Designing a minibinder against a bacterial response regulator domain

A surface that mixes hydrocarbon with charge poses a double problem: a binder has to cover the greasy side chains while leaving the polar ones either water or a suitable partner. The site on this target, a bacterial response regulatory domain-containing protein, was such a surface, with valine, leucine, proline and tyrosine lying among arginine, lysine and aspartate.

Target sequence: MKEKILVVDDEEGIRFSFAELLKSEGYSVATADSLKNCRSIVDQENFDLIILDVGLGSENSIEAMDELKNRQPHCGIVVITGNPRVQGLVNARNRGAIDYLVKPVHRASLLYNVKKSLASQAKINQMR

Starting minibinder, 75 residues: SVKDELQEVLESKKEEEVKEFIKENIDELKEYAKEHSDGEITKEDFILFITIPMGKYDDTEKILRKELKEVLEEQ

All structures and outcomes here were computed rather than measured, with the effect of each change inferred from the predicted interface. Each round began from the parent sequence, meaning the best design up to that point, and only changes predicted to improve on it were carried forward.

Round 1. Within the binder, the P53->M change increased predicted affinity for the target. In helix 3, proline had rested against target V102, and methionine reached target P84 as well, suggesting that a longer, flexible side chain covered this nonpolar patch better. Binder K56 also gained a salt bridge to target D99, although binder F49 lost some packing. M53 entered the parent sequence.

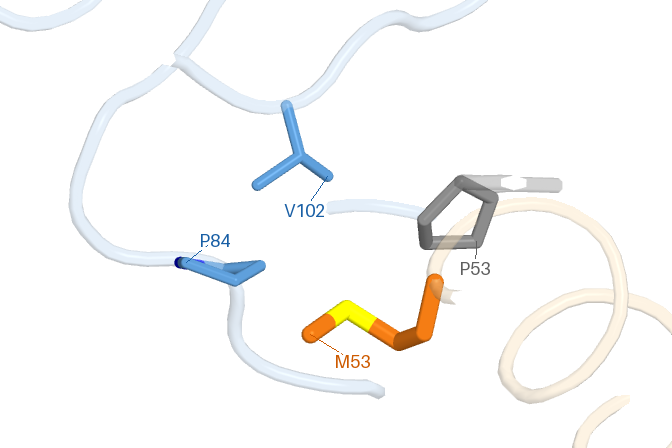
P53->M beside target P84 and V102, with the old side chain in gray, the new one in orange and target residues in blue. These views use one predicted model apiece and draw its polar contacts as dashes; the description keeps to bonds found in a majority of the models.

Round 2. When D58->I was made, the binder was predicted to bind worse. The helix 4 aspartate had formed a backbone hydrogen bond to target Y112, whereas isoleucine found no steady partner. The neighboring loop also lost hydrogen bonds to target S109 and N113, so the branched side chain may have shifted the local backbone.

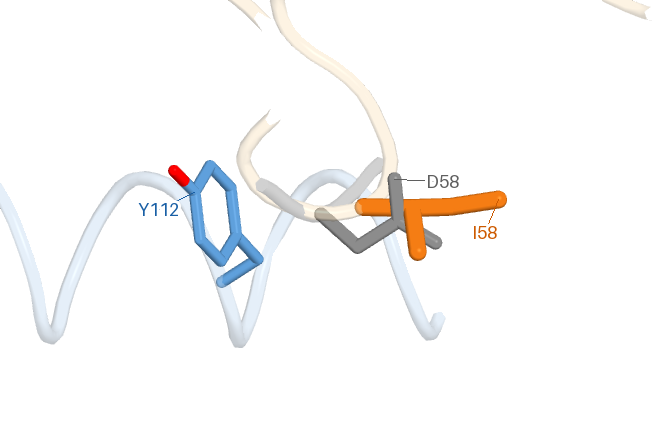
D58->I beside target Y112.

Round 3. With D38->F and I41->T installed, the design was predicted to be a far inferior binder. In the parent's loop, D38 had made a salt bridge to target R85 and I41 had covered target V86. The variant could not be placed reliably on the target. Losing either the charge or the nonpolar cover could have been responsible.

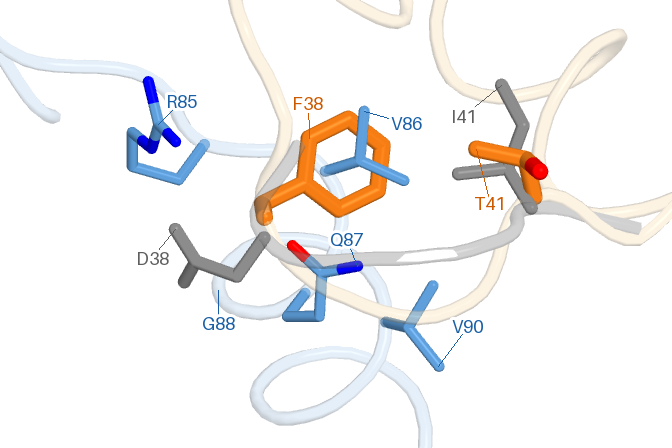
D38->F and I41->T overlaid on the parent's pose, near target R85, V86 and Q87.

Round 4. For predicted binding, H36->Q with I52->F was very harmful. Yet Q36, in helix 2, kept the backbone hydrogen bond with target V86, and F52, in helix 3, still lay against target L89 and Y100. The losses came elsewhere, between binder K56 and target N113 and between binder Y57 and target H106. These contacts did not readily explain so large a drop.

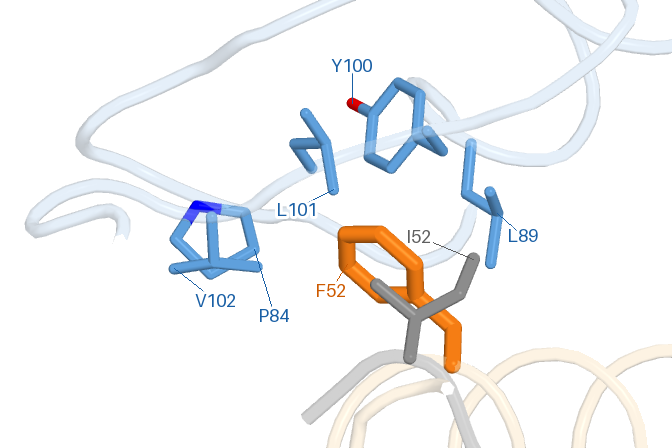
I52->F among target L89, Y100 and V102.

Round 5. Together, the H36->D and G55->H changes greatly decreased predicted affinity. H36 and the loop residue G55 had made backbone hydrogen bonds to target V86 and S109, respectively. No trustworthy arrangement of the new complex emerged, and the effects of adding a charge and replacing a flexible glycine could not be separated.

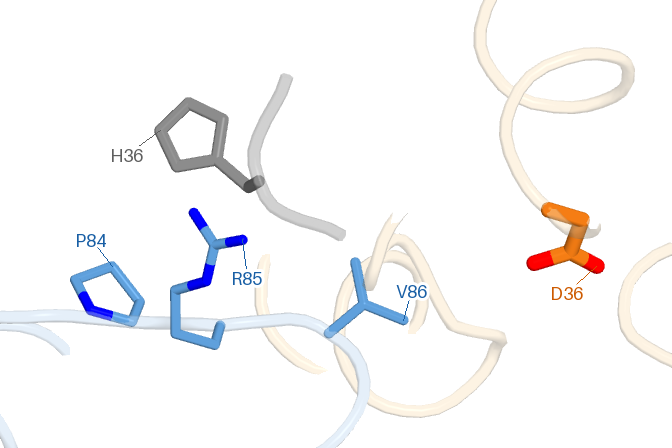
H36->D overlaid on the parent's pose, near target P84, R85 and V86.

Round 6. When F49->R and I52->V were made, the binder was expected to bind far worse. Both original helix 3 residues had touched target L89, with F49 also covering target V86. Forcing a charge onto that hydrocarbon surface was a plausible cause, but the variant's placement was uncertain and the shorter valine may have contributed.

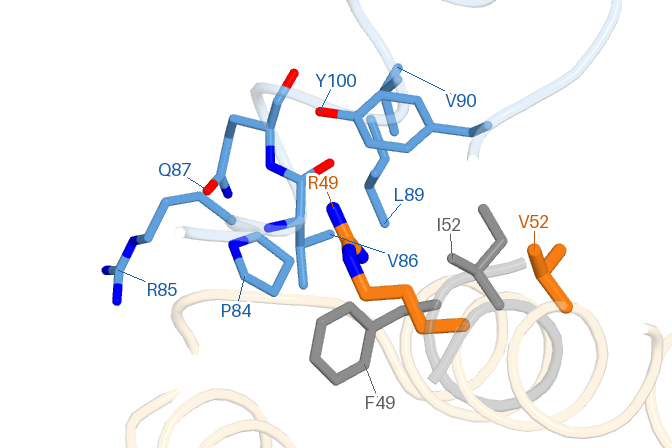
F49->R and I52->V overlaid on the parent's pose, near target V86, L89 and Y100.

Round 7. With A33->V installed, the design was modelled as a roughly equivalent binder. Either side chain at this helix 2 position only grazed target V86, so the extra hydrocarbon apparently had little to cover. The parent sequence kept alanine.

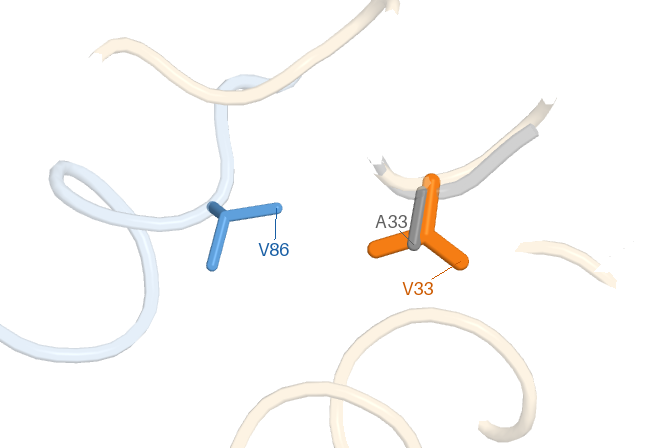
A33->V beside target V86.

Round 8. For computed binding, H36->W was very harmful. Histidine had paired its backbone with that of target V86, while the tryptophan variant had no reliable bound structure. This change came alone, so the side chain mattered even though the hydrogen bond belonged to the backbone. Histidine's particular shape and polarity may have suited this close approach, which would also fit the glutamine and aspartate variants.

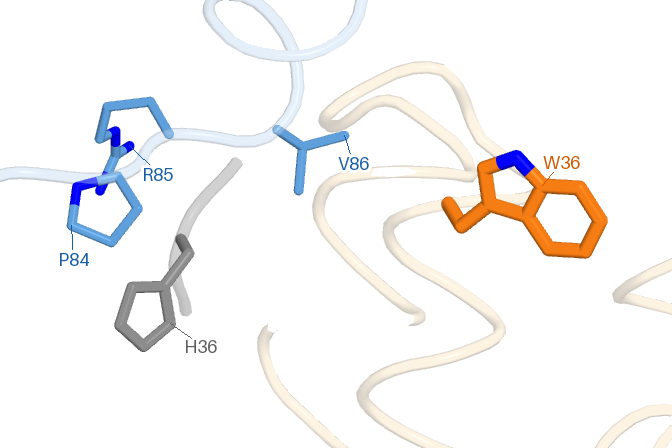
H36->W overlaid on the parent's pose, near target P84, R85 and V86.

Round 9. The D45->P and E61->R changes increased predicted affinity. In helix 3, P45 touched target V90 as aspartate had. In helix 4, the charge reversal switched partners: E61 had contacted target Y112 and paired with target K116, whereas R61 formed a salt bridge to target D99. Both changes were carried forward.

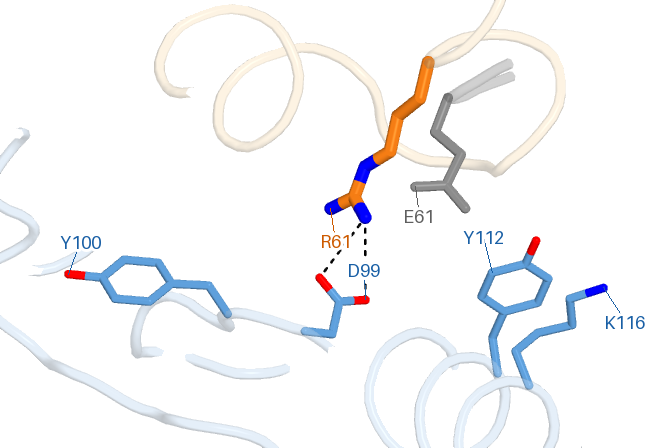
E61->R among target D99, Y112 and K116.

Round 10. When the reversion P45->D was made, the binder was predicted to bind about equally well. Contact with target V90 persisted with either residue. Since proline was dispensable, the previous gain most likely came from R61. P45 stayed in the parent sequence.

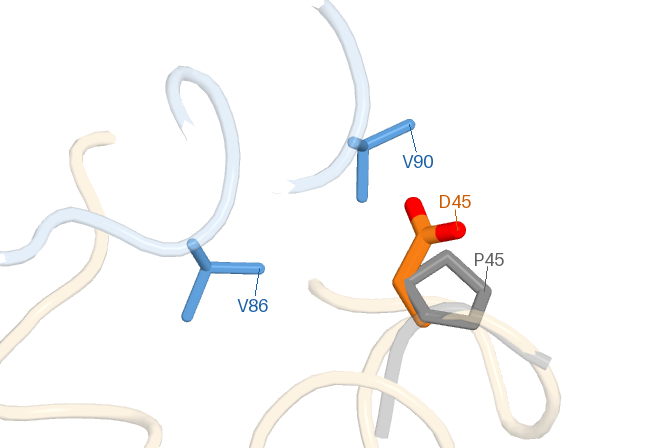
P45->D beside target V86 and V90.

Round 11. With I52->T and K56->P installed, the design was predicted to be a superior binder. Threonine, branched like isoleucine, preserved the packing against target L89 and Y100. K56 by then only brushed target Y112, but proline settled against target S109 and Y112 and made a backbone hydrogen bond to target K116. It may have stiffened the loop in a useful shape, although neither change was tested alone. Both were kept.

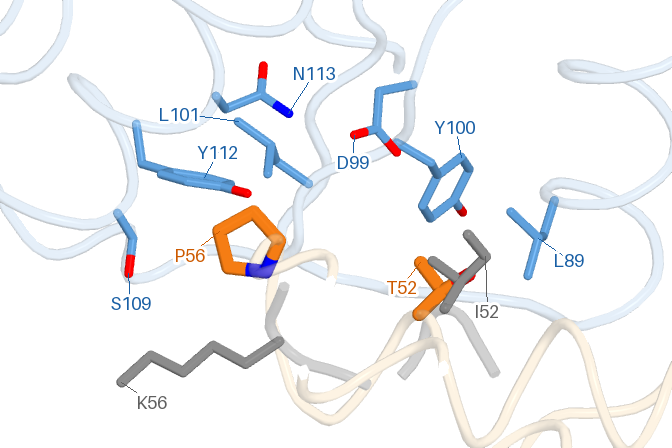
I52->T and K56->P among target L89, Y100, S109 and Y112.

Round 12. For predicted binding, I41->Y with F49->Y was harmful. Y41 still covered target V86, and Y49 retained the ring's packing while adding a hydrogen bond to the backbone of target P84. Binder E35 lost its backbone hydrogen bond to target R85, but the contacts gave no clear explanation.

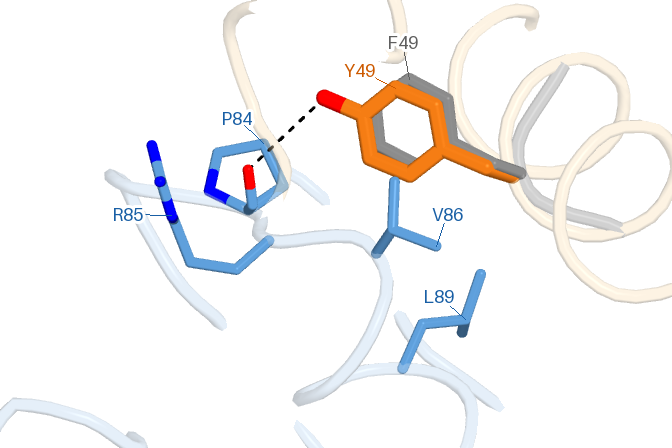
F49->Y among target P84, R85, V86 and L89.

Round 13. The A33->S and E40->K changes left predicted affinity about the same. Serine, like alanine, scarcely reached target V86, and loop position 40 had no steady partner with either charge. Both positions seemed peripheral, and neither change was kept.

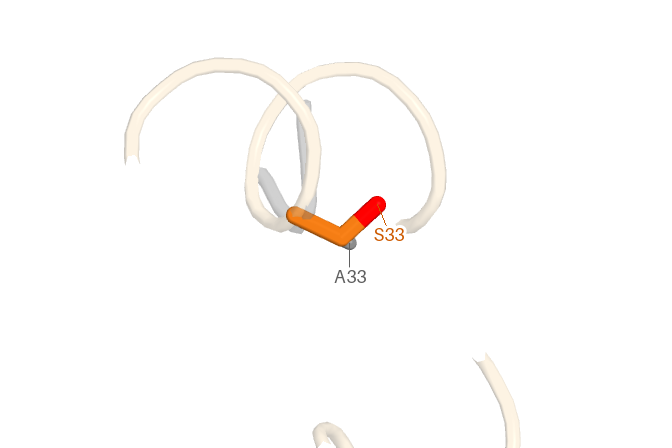
A33->S, with no target residue close enough to draw.

Round 14. When F49->Y was made alone, the binder was expected to bind worse. Tyrosine again bonded to the backbone of target P84, but binder I41 came off target V86 and binder P56 came off target S109 and Y112. Accommodating the hydroxyl probably cost more than its hydrogen bond returned, a common risk when a polar group enters a nonpolar contact.

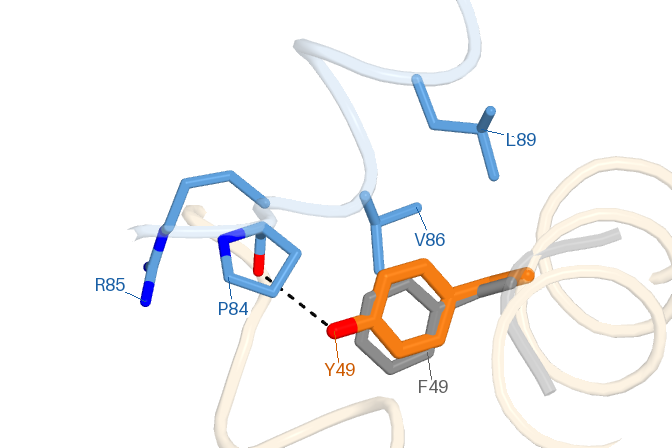
F49->Y beside target P84, R85, V86 and L89.

Round 15. With L48->Q installed, the design was modelled as an inferior binder. From helix 3, leucine had spanned target L89, V90 and R93, of which glutamine retained only L89. An amide was presumably a poor substitute for branched hydrocarbon here. Binder P56 also lost its hold on the target.

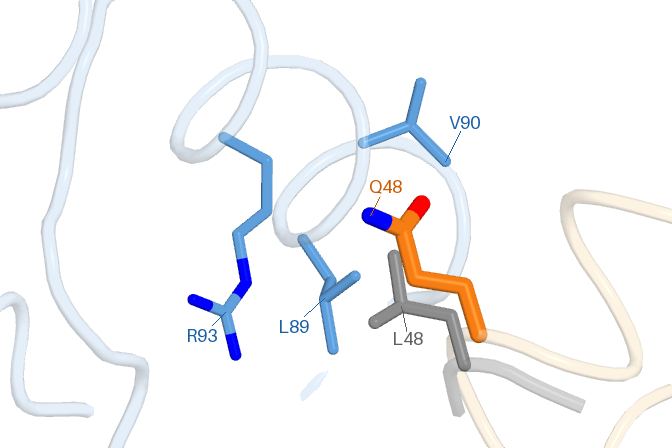
L48->Q beside target L89, V90 and R93.

Round 16. For computed binding, L48->E with D58->E was harmful. E48 gained a salt bridge to target R93 but gave up the same packing as glutamine had. E58 kept the backbone hydrogen bond to target Y112 but lost aspartate's packing and salt bridge with target K116, despite carrying the same charge. Either change could have caused the decline.

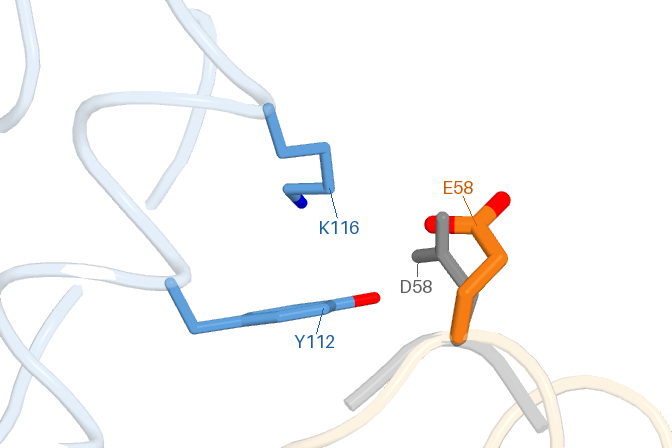
D58->E beside target Y112 and K116.

Round 17. Within the binder, the R61->M change decreased predicted affinity. Methionine removed a positive charge close to target K116, but it also gave up the salt bridge to target D99 and made no lasting contact of its own. The attraction had apparently outweighed the repulsion.

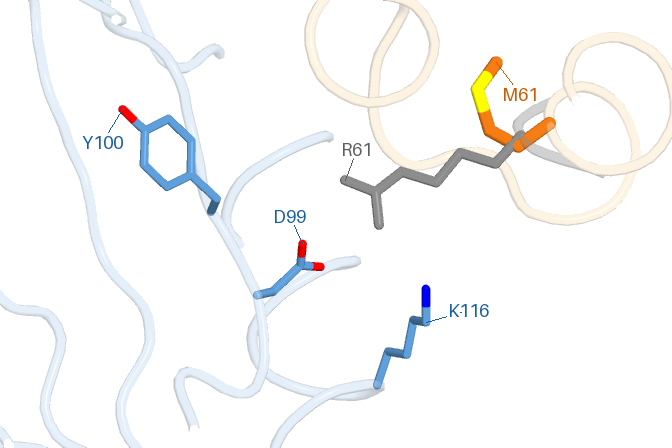
R61->M among target D99, Y100 and K116.

Round 18. When Y57->W was made, the binder was predicted to bind about equally well. The loop tyrosine had leaned on target Y112 and hydrogen-bonded to the backbone of target S109. Tryptophan traded that bond for packing against target A108 and S109, seemingly an even exchange.

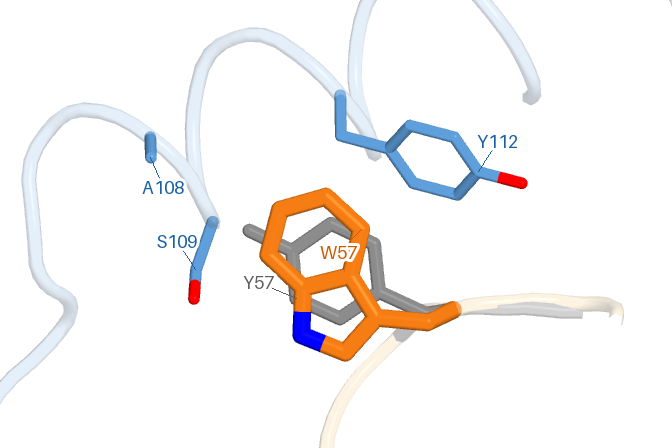
Y57->W beside target A108, S109 and Y112.

Round 19. With Y57->F installed, the design was predicted to be a roughly equivalent binder. Phenylalanine lacked the hydrogen bond to target S109 but lay against target A108 and Y112, suggesting that an aromatic ring sufficed. The parent sequence kept tyrosine.

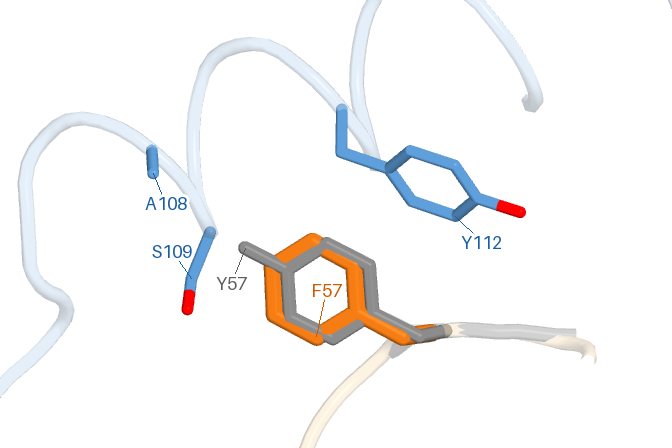
Y57->F beside target A108, S109 and Y112.

The best design carried D45->P, I52->T, P53->M, K56->P and E61->R. It was predicted to bind far better than the starting design, with a confidently modelled interface.

Final sequence: SVKDELQEVLESKKEEEVKEFIKENIDELKEYAKEHSDGEITKEPFILFITTMMGPYDDTRKILRKELKEVLEEQ

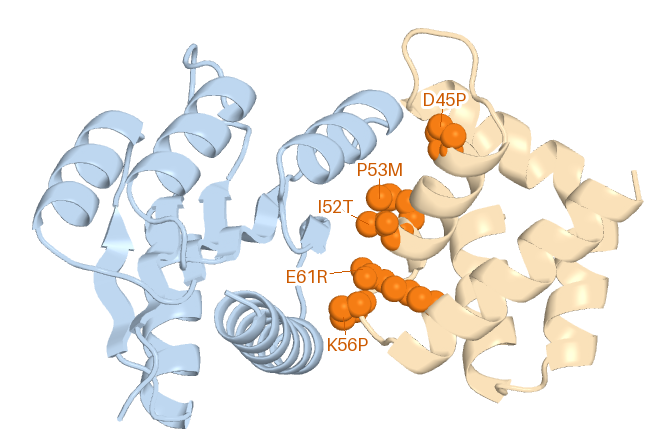
The whole final complex, with the target in pale blue, the binder in pale orange and side chains that differ from the start as orange spheres.

The predictions favored nonpolar cover from the binder's helix 3: leucine at 48 and phenylalanine at 49 over the target's V86, L89 and V90 patch, and methionine at 53 over target P84 and V102. On one flank, they favored keeping binder H36 against target V86 and, on the evidence of a paired change, D38 by target R85 together with I41 on target V86. On the other, they favored binder T52 and P56 as a pair, a short acidic side chain at 58 by target K116, and arginine at 61 reaching target D99. Binder position 57 accepted each aromatic ring tried, and positions 33, 40 and 45 tolerated the alternatives tested. The changes to avoid were replacing H36, lengthening or neutralizing D58, removing the charge at 61, and putting polar groups at 48 or 49, even where these offered a new hydrogen bond or salt bridge.